A tryptophan on a β-strand marks this site on the target, a Ribonucleases P/MRP subunit Pop8-like domain-containing protein from Agaricomycetes. Leucines, a proline and a phenylalanine extend the nonpolar surface, with charged residues close by.

Target sequence: MQHPFRSDYHYILLSVSPPNVDALALRKKLQDALTQSFGLTSSSIFIDILWIADKGEQFVIRVNKEDGAKLLAAIVAWSDPPRFSLVKESPFLPSLLQEGA

The binder is an antibody Fv, which starts as: VH: QVQLVQSGGEVKKPGASVKVSCKASGYISSDSYISWVRQAPGQGLEWMGWINLGNGETNYEQKFQGRVTMTTDTSTGTAYMELRSLTSDDTAVYYCARLNIGTLPLPNLWRVNVWGQGTTVTVSS VL: DIQLTQSPDSLAVSLGERATINCKSSQSYKDDDDVIYGGAWYQQKPGQPPKLLIYWLMVRASGVPDRFSGSGSGTDFTLTISSLQAEDVAVYYCQQSGGGTLTFGGGTKVDIK

Folding the sequences together gives this model.
Amino acid sequence: MQHPFRSDYHYILLSVSPPNVDALALRKKLQDALTQSFGLTSSSIFIDILWIADKGEQFVIRVNKEDGAKLLAAIVAWSDPPRFSLVKESPFLPSLLQEGA
Amino acid sequence: QVQLVQSGGEVKKPGASVKVSCKASGYISSDSYISWVRQAPGQGLEWMGWINLGNGETNYEQKFQGRVTMTTDTSTGTAYMELRSLTSDDTAVYYCARLNIGTLPLPNLWRVNVWGQGTTVTVSS
Amino acid sequence: DIQLTQSPDSLAVSLGERATINCKSSQSYKDDDDVIYGGAWYQQKPGQPPKLLIYWLMVRASGVPDRFSGSGSGTDFTLTISSLQAEDVAVYYCQQSGGGTLTFGGGTKVDIK
Repeated sequence: MQHPFRSDYHYILLSVSPPNVDALALRKKLQDALTQSFGLTSSSIFIDILWIADKGEQFVIRVNKEDGAKLLAAIVAWSDPPRFSLVKESPFLPSLLQEGA
Repeated sequence: QVQLVQSGGEVKKPGASVKVSCKASGYISSDSYISWVRQAPGQGLEWMGWINLGNGETNYEQKFQGRVTMTTDTSTGTAYMELRSLTSDDTAVYYCARLNIGTLPLPNLWRVNVWGQGTTVTVSS
Repeated sequence: DIQLTQSPDSLAVSLGERATINCKSSQSYKDDDDVIYGGAWYQQKPGQPPKLLIYWLMVRASGVPDRFSGSGSGTDFTLTISSLQAEDVAVYYCQQSGGGTLTFGGGTKVDIK
């Protein structure tokens, strides 16, 4: 069985204020933050929304492993609503929603 | 706290149609998906399709395409499933179920987090 | 079409012992990232609707006791009950989603030996 080469992913749990359940809007705002901080060359960065909490206060994204640091830097520099904050990150998706000790 | 309350059981003759209602109570976003799952006596769970409560978009399992119609009344938060041309093979408990959403465009991570109580449909001559 | 094969069809386990249920998907695309986390498990008792136990392969739903755990991959995954209790007598179903559809396994009946 042959598999194409794939890069490892990075999974990130973010909070958002005000809450938002619209995946397309969340993705667009994250992309806007990347463009503001790193310019149009950031257009190659994939942002997949994997989960949004029922009230929209938190959501999980997937990015390529090498892009995680850029994304996190961009949201820190982003001054407009909505505001994003890092809650948790992991190379292992299930750990983001499991209860910690 | 979301609850799904379904209409009562029905007895139908072959060739008839049945329409089951599923009313959501409590908080539910307008972009919620209601799935319909049936279970014949002594059998497993069979997915029939889903409907988006906000825009009425549907996706039917191929086996039911052409026989099923799913609709919604957004003003009351009620989903409906109508199954036509009934046979005895359609005797089952019919569940509505809320899909946990937010995995767009990647629905591979969907799961059912709330189930209705079920509606028994008996098809007999 | 995706099929999920559960094994065994039935299982009798002594109180306090381990129960293990397996689920295998007919879909073999292991390089699809979402499929590897797509597995879920449900418990159904007589006369009741199913109840979600595990999603994303191994995440316990709210209120589910920690004796329930999930493991494996999205195409070959397992439910374990580490110490079977009387209230765990039920039928268990695995589930996978893909392409905007849901697929359930055939079910495993768990009884006390």

The structures and binding outcomes described here are all computed predictions, not measurements. Binder residues carry HC (heavy chain) or LC (light chain), and unprefixed residues belong to the target. Numbering runs sequentially along each chain and follows no antibody scheme.

At the start, LC Trp56 in CDR-L2 lies against Trp51, Val60, Leu93 and Leu97. LC Tyr37, LC Tyr55, LC Met58 and LC Val59 together cover Phe92 and the helical residues Leu93, Pro94 and Leu97. From CDR-H3, HC Leu106 and HC Leu109 reach Leu50. Salt bridges join HC Arg98 to Asp54 and LC Asp34 to Arg62.

The variant with HC p.Thr103Ala, HC p.Leu104Ile and LC p.Val59Leu gives a predicted affinity loss. The two original CDR-H3 residues only graze the target around Ile49, whereas LC Val59 rests on Pro94 and Leu97. A longer leucine may crowd that helix, but the variant cannot be placed reliably, and no single substitution can be blamed.

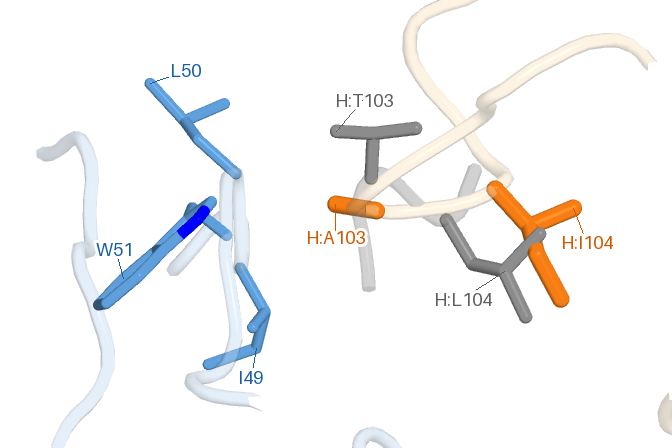
HC p.Thr103Ala and HC p.Leu104Ile, with old side chains in gray, new ones in orange, and target Ile49, Leu50 and Trp51 in blue. Each close-up shows one of several predicted models, with close polar atoms joined by dashes; a bond that most other predictions lack is treated as absent in the text.

The complex with the binder bearing HC p.Gly102Asn and LC p.Met58Trp is predicted to be looser than with the running best. HC Gly102 brushes Ile49 and Leu50, while LC Met58 lies across Phe92 and Pro94 and has a backbone hydrogen bond to Gln98. The new contacts are uncertain, though a rigid indole may fit less easily than flexible methionine.

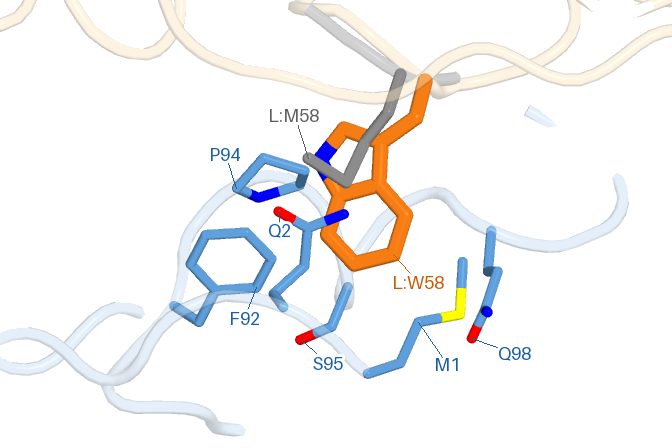
LC p.Met58Trp with target Phe92, Pro94, Ser95 and Gln98.

Should HC p.Thr103Asp, HC p.Leu104Ala and HC p.Pro105Leu be made, recognition of the target is expected to continue much as before. HC Thr103 only grazes Ile49, but the aspartate packs against it, pairs backbones with it and forms a salt bridge to Arg27. It also approaches Asp48, whose like charge may cancel the benefit. Neither of the other new residues holds a contact.

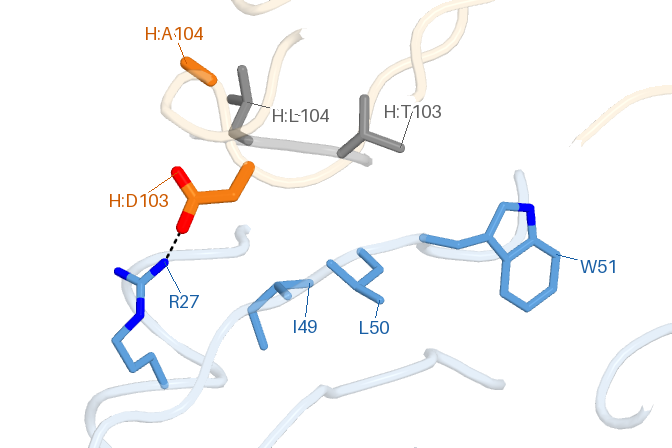
HC p.Thr103Asp and HC p.Leu104Ala with target Arg27, Ile49, Leu50 and Trp51.

With HC p.Pro105Ser and LC p.Leu57Gly in place, the binder roughly matches the running best in predicted affinity. Neither original residue engages the target steadily. The serine just reaches Asp48, the glycine stays out of contact, and LC Val59 leaves Leu97 at no evident net cost.

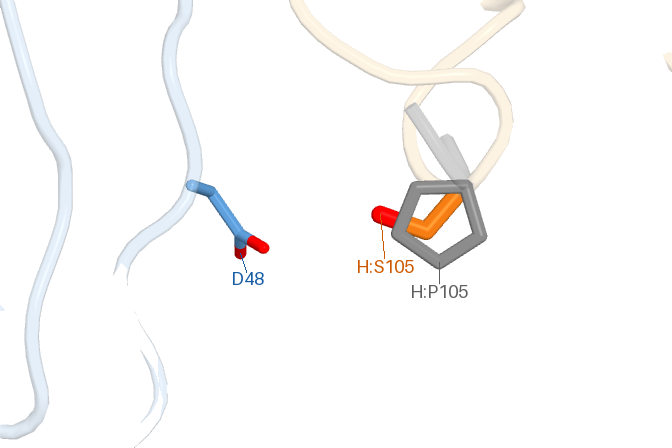
HC p.Pro105Ser with target Asp48, the old binder overlaid on the new pose.

Variant HC p.Gly102Ile gives about the same predicted affinity as the running best. Glycine's glancing contact becomes packing along Ile49, Leu50, Trp51 and Ile52, and LC Asp33 gains a hydrogen bond to Ser7. Isoleucine suits this nonpolar strand, so the contacts do not explain the lack of gain.

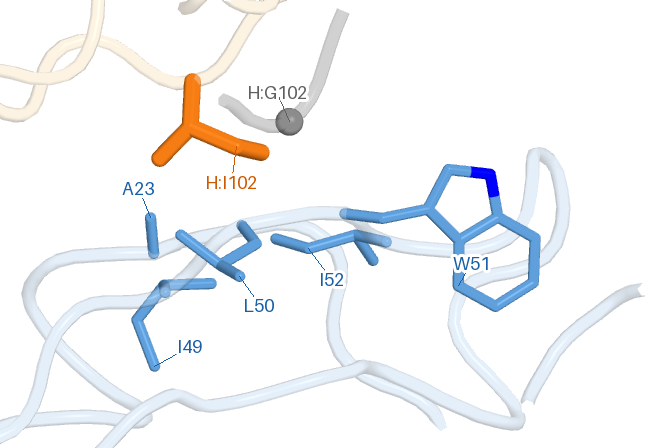
HC p.Gly102Ile with target Ala23 and Ile49 through Ile52.

The complex formed with LC p.Tyr37Ile and LC p.Met58Phe is modelled as looser than with the running best. The ring of LC Tyr37 in CDR-L1 spans Tyr11, Phe92, Leu93 and Pro94, sharing part of that surface with LC Met58. No dependable structure emerges for the variant. Isoleucine may cover too little of the patch, or phenylalanine may be too rigid for it.

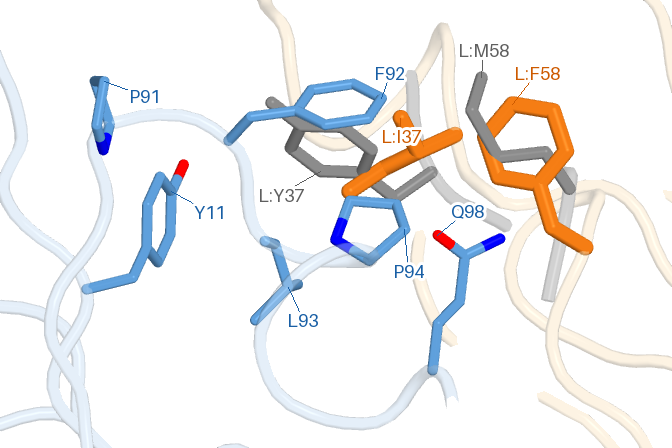
LC p.Tyr37Ile and LC p.Met58Phe with target Tyr11, Phe92, Leu93, Pro94 and Gln98.

Should HC p.Ser32Thr and HC p.Thr103Asp be made, predicted recognition stays essentially unaltered. HC position 32 in CDR-H1 has no stable contact either way. The aspartate again replaces a faint touch on Ile49 with a salt bridge to Arg27, and repulsion from Asp48 again plausibly offsets it.

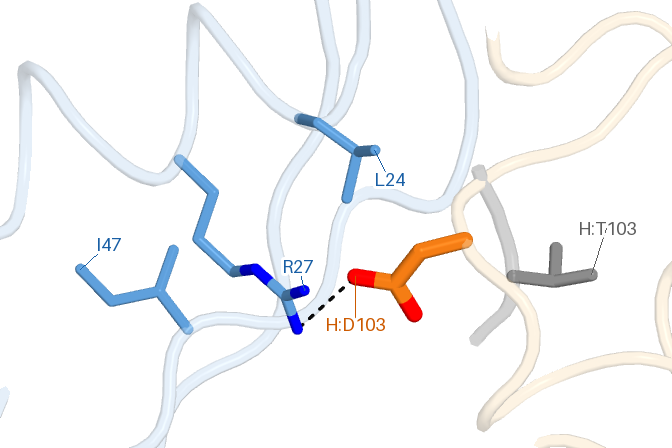
HC p.Thr103Asp with target Leu24, Arg27 and Ile47, the old binder overlaid on the new pose.

With HC p.Pro105Glu, HC p.Leu106Tyr and LC p.Trp56Lys in place, the binder is predicted to underperform the running best. Beforehand, HC Pro105 has no steady partner, HC Leu106 meets Asp48, Leu50 and Arg62, and LC Trp56 fills the nonpolar patch around Trp51. Putting a charge into that patch is a likely cost, although the substitutions are not separated and the new pose is unresolved.

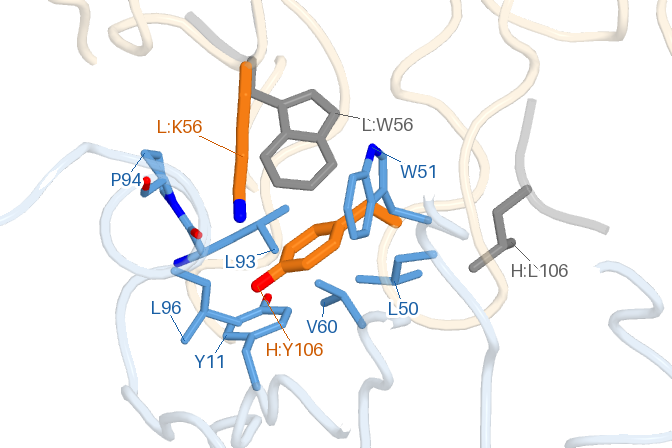
LC p.Trp56Lys and HC p.Leu106Tyr overlaid on the earlier pose, with target Leu50, Trp51, Val60 and Leu93.

Variant HC p.Gly102Pro comes out near parity in predicted affinity. Proline skims Ile49 and Leu50 as glycine does, and LC Asp33 picks up Ser7. Since glycine, isoleucine and proline fare alike, this position seems to need neither flexibility nor bulk.

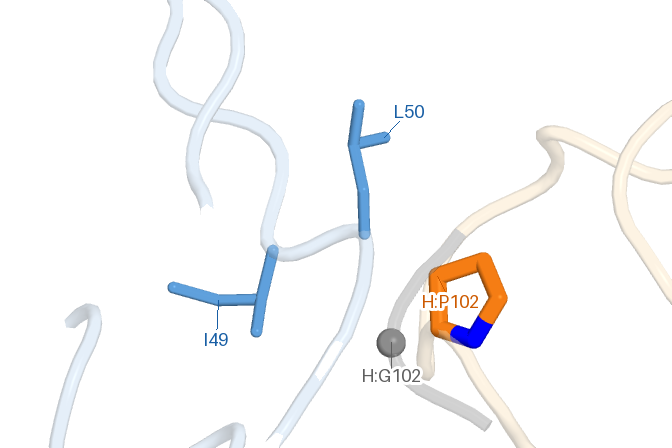
HC p.Gly102Pro with target Ile49 and Leu50, the old binder overlaid on the new pose.

The complex with the binder bearing LC p.Val35Glu is predicted to be tighter than with the running best. Neither valine nor glutamate at this CDR-L1 position touches the target consistently. However, neighbouring LC Asp34 now packs against its salt-bridge partner Arg62, and HC Leu109 reaches Leu93. The effect is probably indirect, perhaps through how the loop settles. This variant replaces the starting design as the running best.

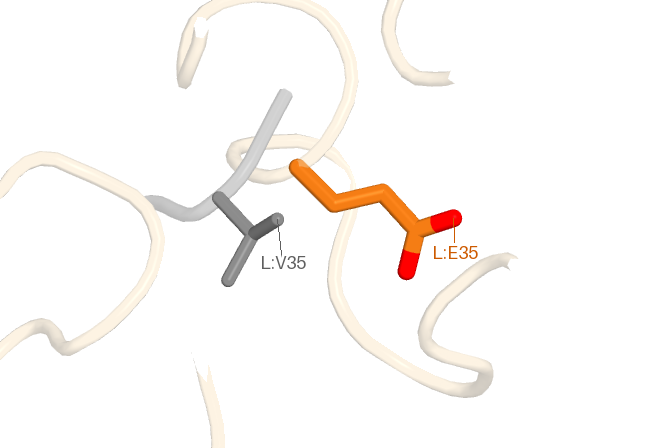
LC p.Val35Glu, with no target residue near enough to draw.

Should HC p.Asn108Ser and LC p.Ala61Glu be added, recognition is expected to improve. Neither position holds the target beforehand, and afterwards the glutamate sits near the like-charged Asp54. The benefit may come from HC Arg111, which now leans on Trp51 and forms a salt bridge to Asp54, even as LC Tyr37 leaves Tyr11. Both substitutions are carried forward, their separate effects unknown.

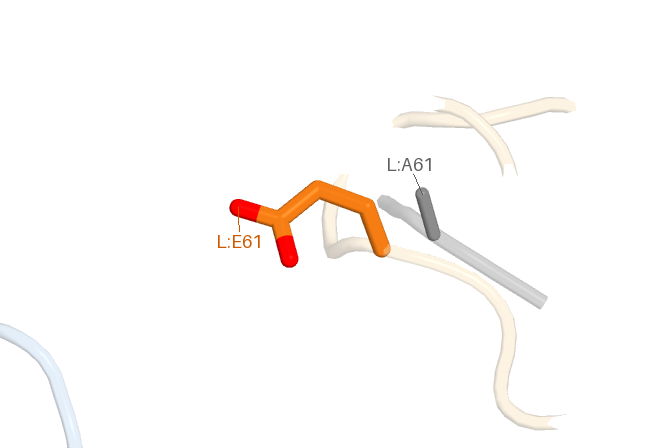
LC p.Ala61Glu, with no target residue within drawing range.

With HC p.Pro105Lys and LC p.Met58Ser in place, the binder falls far below the running best in predicted affinity. HC Pro105 has no lasting contact, while LC Met58 covers Phe92 and Pro94. The variant has no trustworthy pose, but a small polar serine would presumably leave those rings exposed.

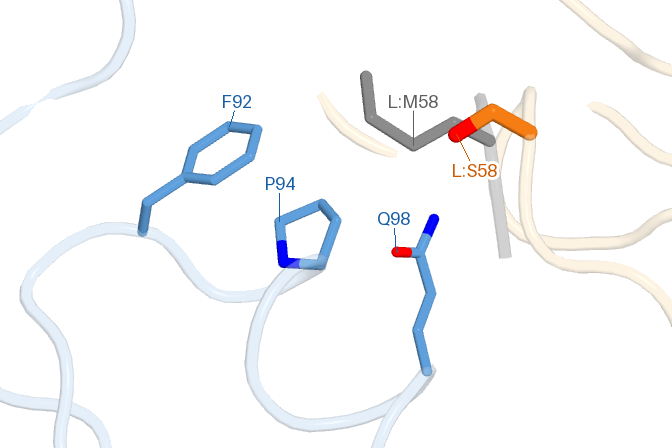
LC p.Met58Ser with target Phe92, Pro94 and Gln98.

The variant with HC p.Ile101Arg and LC p.Met58Ser gives a large predicted affinity loss. HC Ile101 only brushes Ile52, and the new contacts cannot be read with confidence. Removal of the methionine from Phe92 and Pro94, shared with the previous variant, is the stronger suspect.

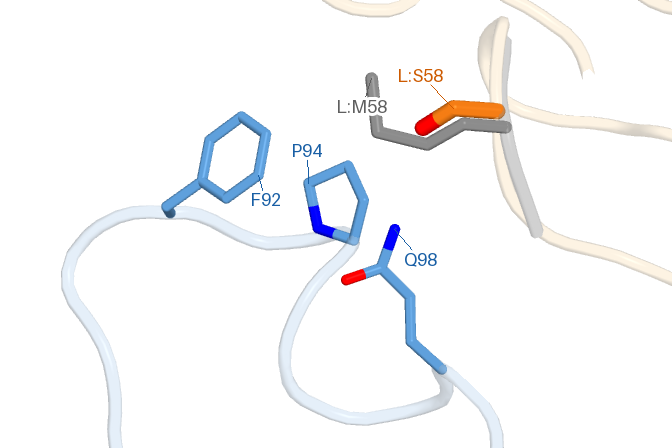
LC p.Met58Ser overlaid on the earlier pose, with target Phe92, Pro94 and Gln98.

The complex formed with HC p.Leu106Phe and HC p.Arg111His is modelled as far looser than with the running best. HC Leu106 sits on Leu50 and Arg62, and HC Arg111 engages Trp51 and Asp54. Phenylalanine is bulkier than leucine, and histidine is shorter than arginine and mostly neutral. Altering both contacts may unsettle this version of CDR-H3, but no reliable structure confirms it.

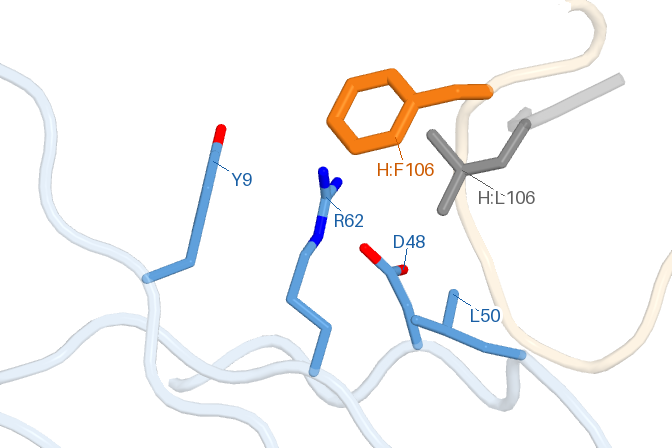
HC p.Leu106Phe overlaid on the earlier pose, with target Tyr9, Asp48, Leu50 and Arg62.

Should HC p.Ile101Arg, HC p.Leu106Phe and HC p.Asn113Pro be made, predicted recognition improves. None of the new residues holds a steady contact, so the leucine's packing and light touches on Ile52 and Asp54 disappear, as does the HC Arg111 salt bridge. Meanwhile LC Tyr37 regains Tyr11 and LC Trp56 regains Val60. A reshaped CDR-H3 may let the light chain seat better, though the contacts explain this only partly. All three substitutions join the running best.

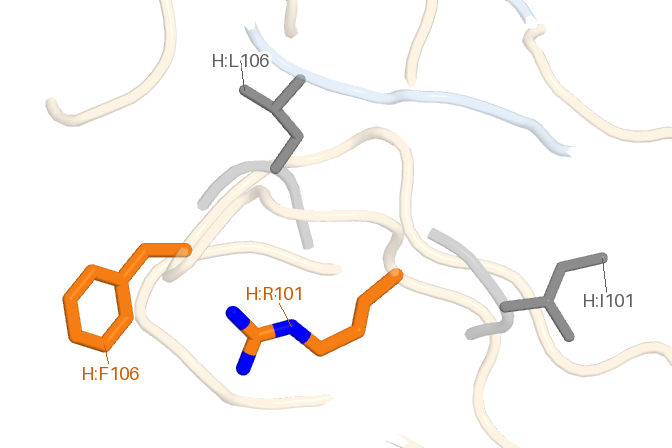
HC p.Leu106Phe and HC p.Ile101Arg, the old binder overlaid on the new pose, with no target residue near enough to draw.

With HC p.Thr103Asp, HC p.Val112Leu and LC p.Met58Ser in place, the binder is expected to underperform the running best by a wide margin. In that design HC Thr103 packs against Ala23, Arg27 and Ile49 and hydrogen-bonds to the Ile49 backbone, while HC Val112 has no regular partner. The variant's placement is uncertain, but it may sacrifice both the threonine's fit and the methionine's cover of Phe92 and Pro94.

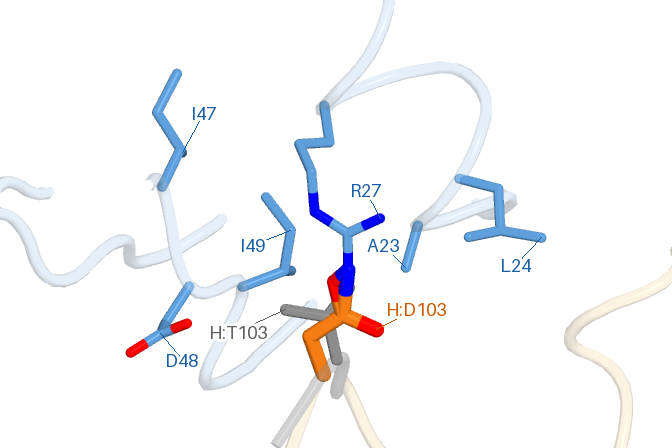
HC p.Thr103Asp with target Ala23, Arg27, Asp48 and Ile49.

The variant with HC p.Thr103Asp and LC p.Met58Ser gives a large predicted affinity loss. The same contacts are at stake, again without a credible new pose, so the loss does not require the change at HC Val112. The serine recurs in heavy losses but is never tested alone, and the aspartate may contribute now that threonine is well engaged.

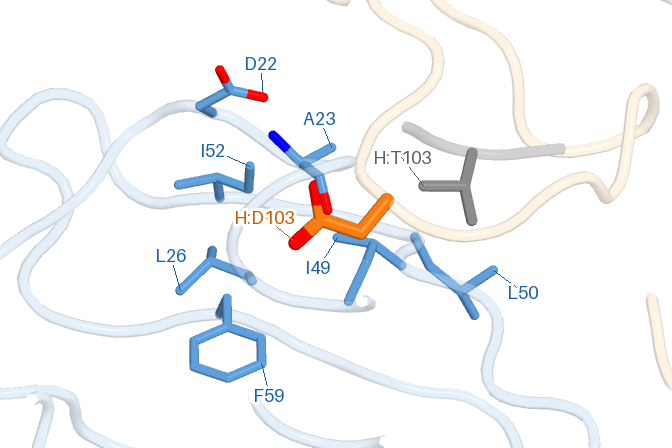
HC p.Thr103Asp overlaid on the earlier pose, with target Asp22, Ala23, Ile49 and Ile52.

The complex with the binder bearing HC p.Tyr33Leu and HC p.Arg111His is predicted to be tighter than with the running best. HC position 33 has no steady contact before or after, and histidine only grazes Trp51, where arginine packs. The pose shifts: HC Arg98 recovers its salt bridge to Asp54, and HC Arg101 lies against Ile52 and pairs backbones with it. These gains may outweigh the loss of LC Tyr37 on Tyr11, LC Trp56 on Val60 and a hydrogen bond from LC Tyr55 to Trp51. Both substitutions are kept. HC Phe106 and HC His111, costly together earlier, now coexist, which suggests that their effect depends on the surrounding residues.

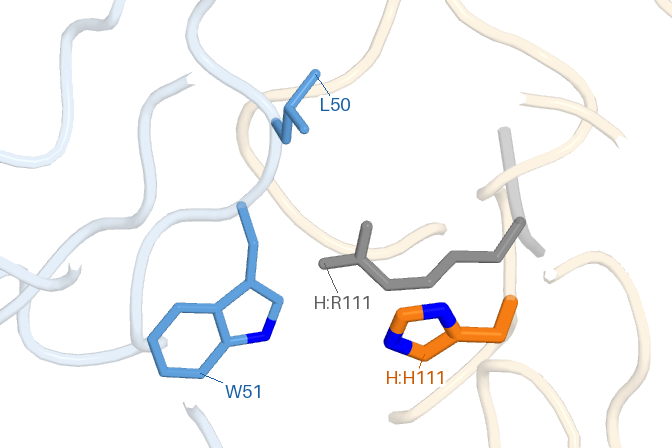
HC p.Arg111His with target Leu50 and Trp51.

This variant is the overall best, predicted to bind far better than the start, with moderate confidence in its modelled interface. Its HC carries p.Tyr33Leu, p.Ile101Arg, p.Leu106Phe, p.Asn108Ser, p.Arg111His and p.Asn113Pro, and its LC carries p.Val35Glu and p.Ala61Glu.

Final sequence: VH: QVQLVQSGGEVKKPGASVKVSCKASGYISSDSLISWVRQAPGQGLEWMGWINLGNGETNYEQKFQGRVTMTTDTSTGTAYMELRSLTSDDTAVYYCARLNRGTLPFPSLWHVPVWGQGTTVTVSS VL: DIQLTQSPDSLAVSLGERATINCKSSQSYKDDDDEIYGGAWYQQKPGQPPKLLIYWLMVRESGVPDRFSGSGSGTDFTLTISSLQAEDVAVYYCQQSGGGTLTFGGGTKVDIK

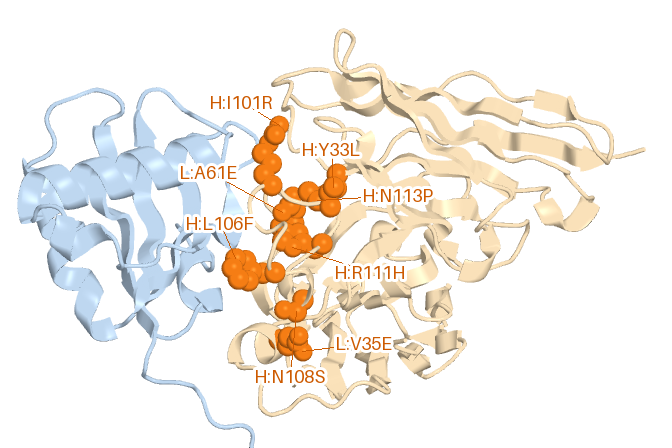
The whole final complex, with the target in pale blue, the binder in pale orange and side chains that differ from the start as orange spheres.

The predictions favor a binder that covers Trp51, Phe92, Leu93, Pro94 and Leu97 with aromatic and nonpolar side chains: rings at LC Tyr37, LC Tyr55 and LC Trp56, a flexible chain at LC Met58 and a compact one at LC Val59. Along the target strand, the favored design sets HC Thr103 and the hydrophobic HC Phe106 and HC Leu109 on Leu50, and pairs the backbone of HC Arg101 with Ile52. Complementary charges complete the interface, with HC Arg98 facing Asp54 and LC Asp34 facing Arg62.

The predictions weigh against serine or large rings in place of LC Met58, lysine for LC Trp56, isoleucine for LC Tyr37 and leucine for LC Val59, although each appears only alongside other substitutions. Extra packing at HC position 102 and an acid at HC position 103 bring no predicted gain. What they favor is keeping the light chain's nonpolar contact residues while varying the loop positions around them, with LC p.Val35Glu the one gain traced to a single substitution.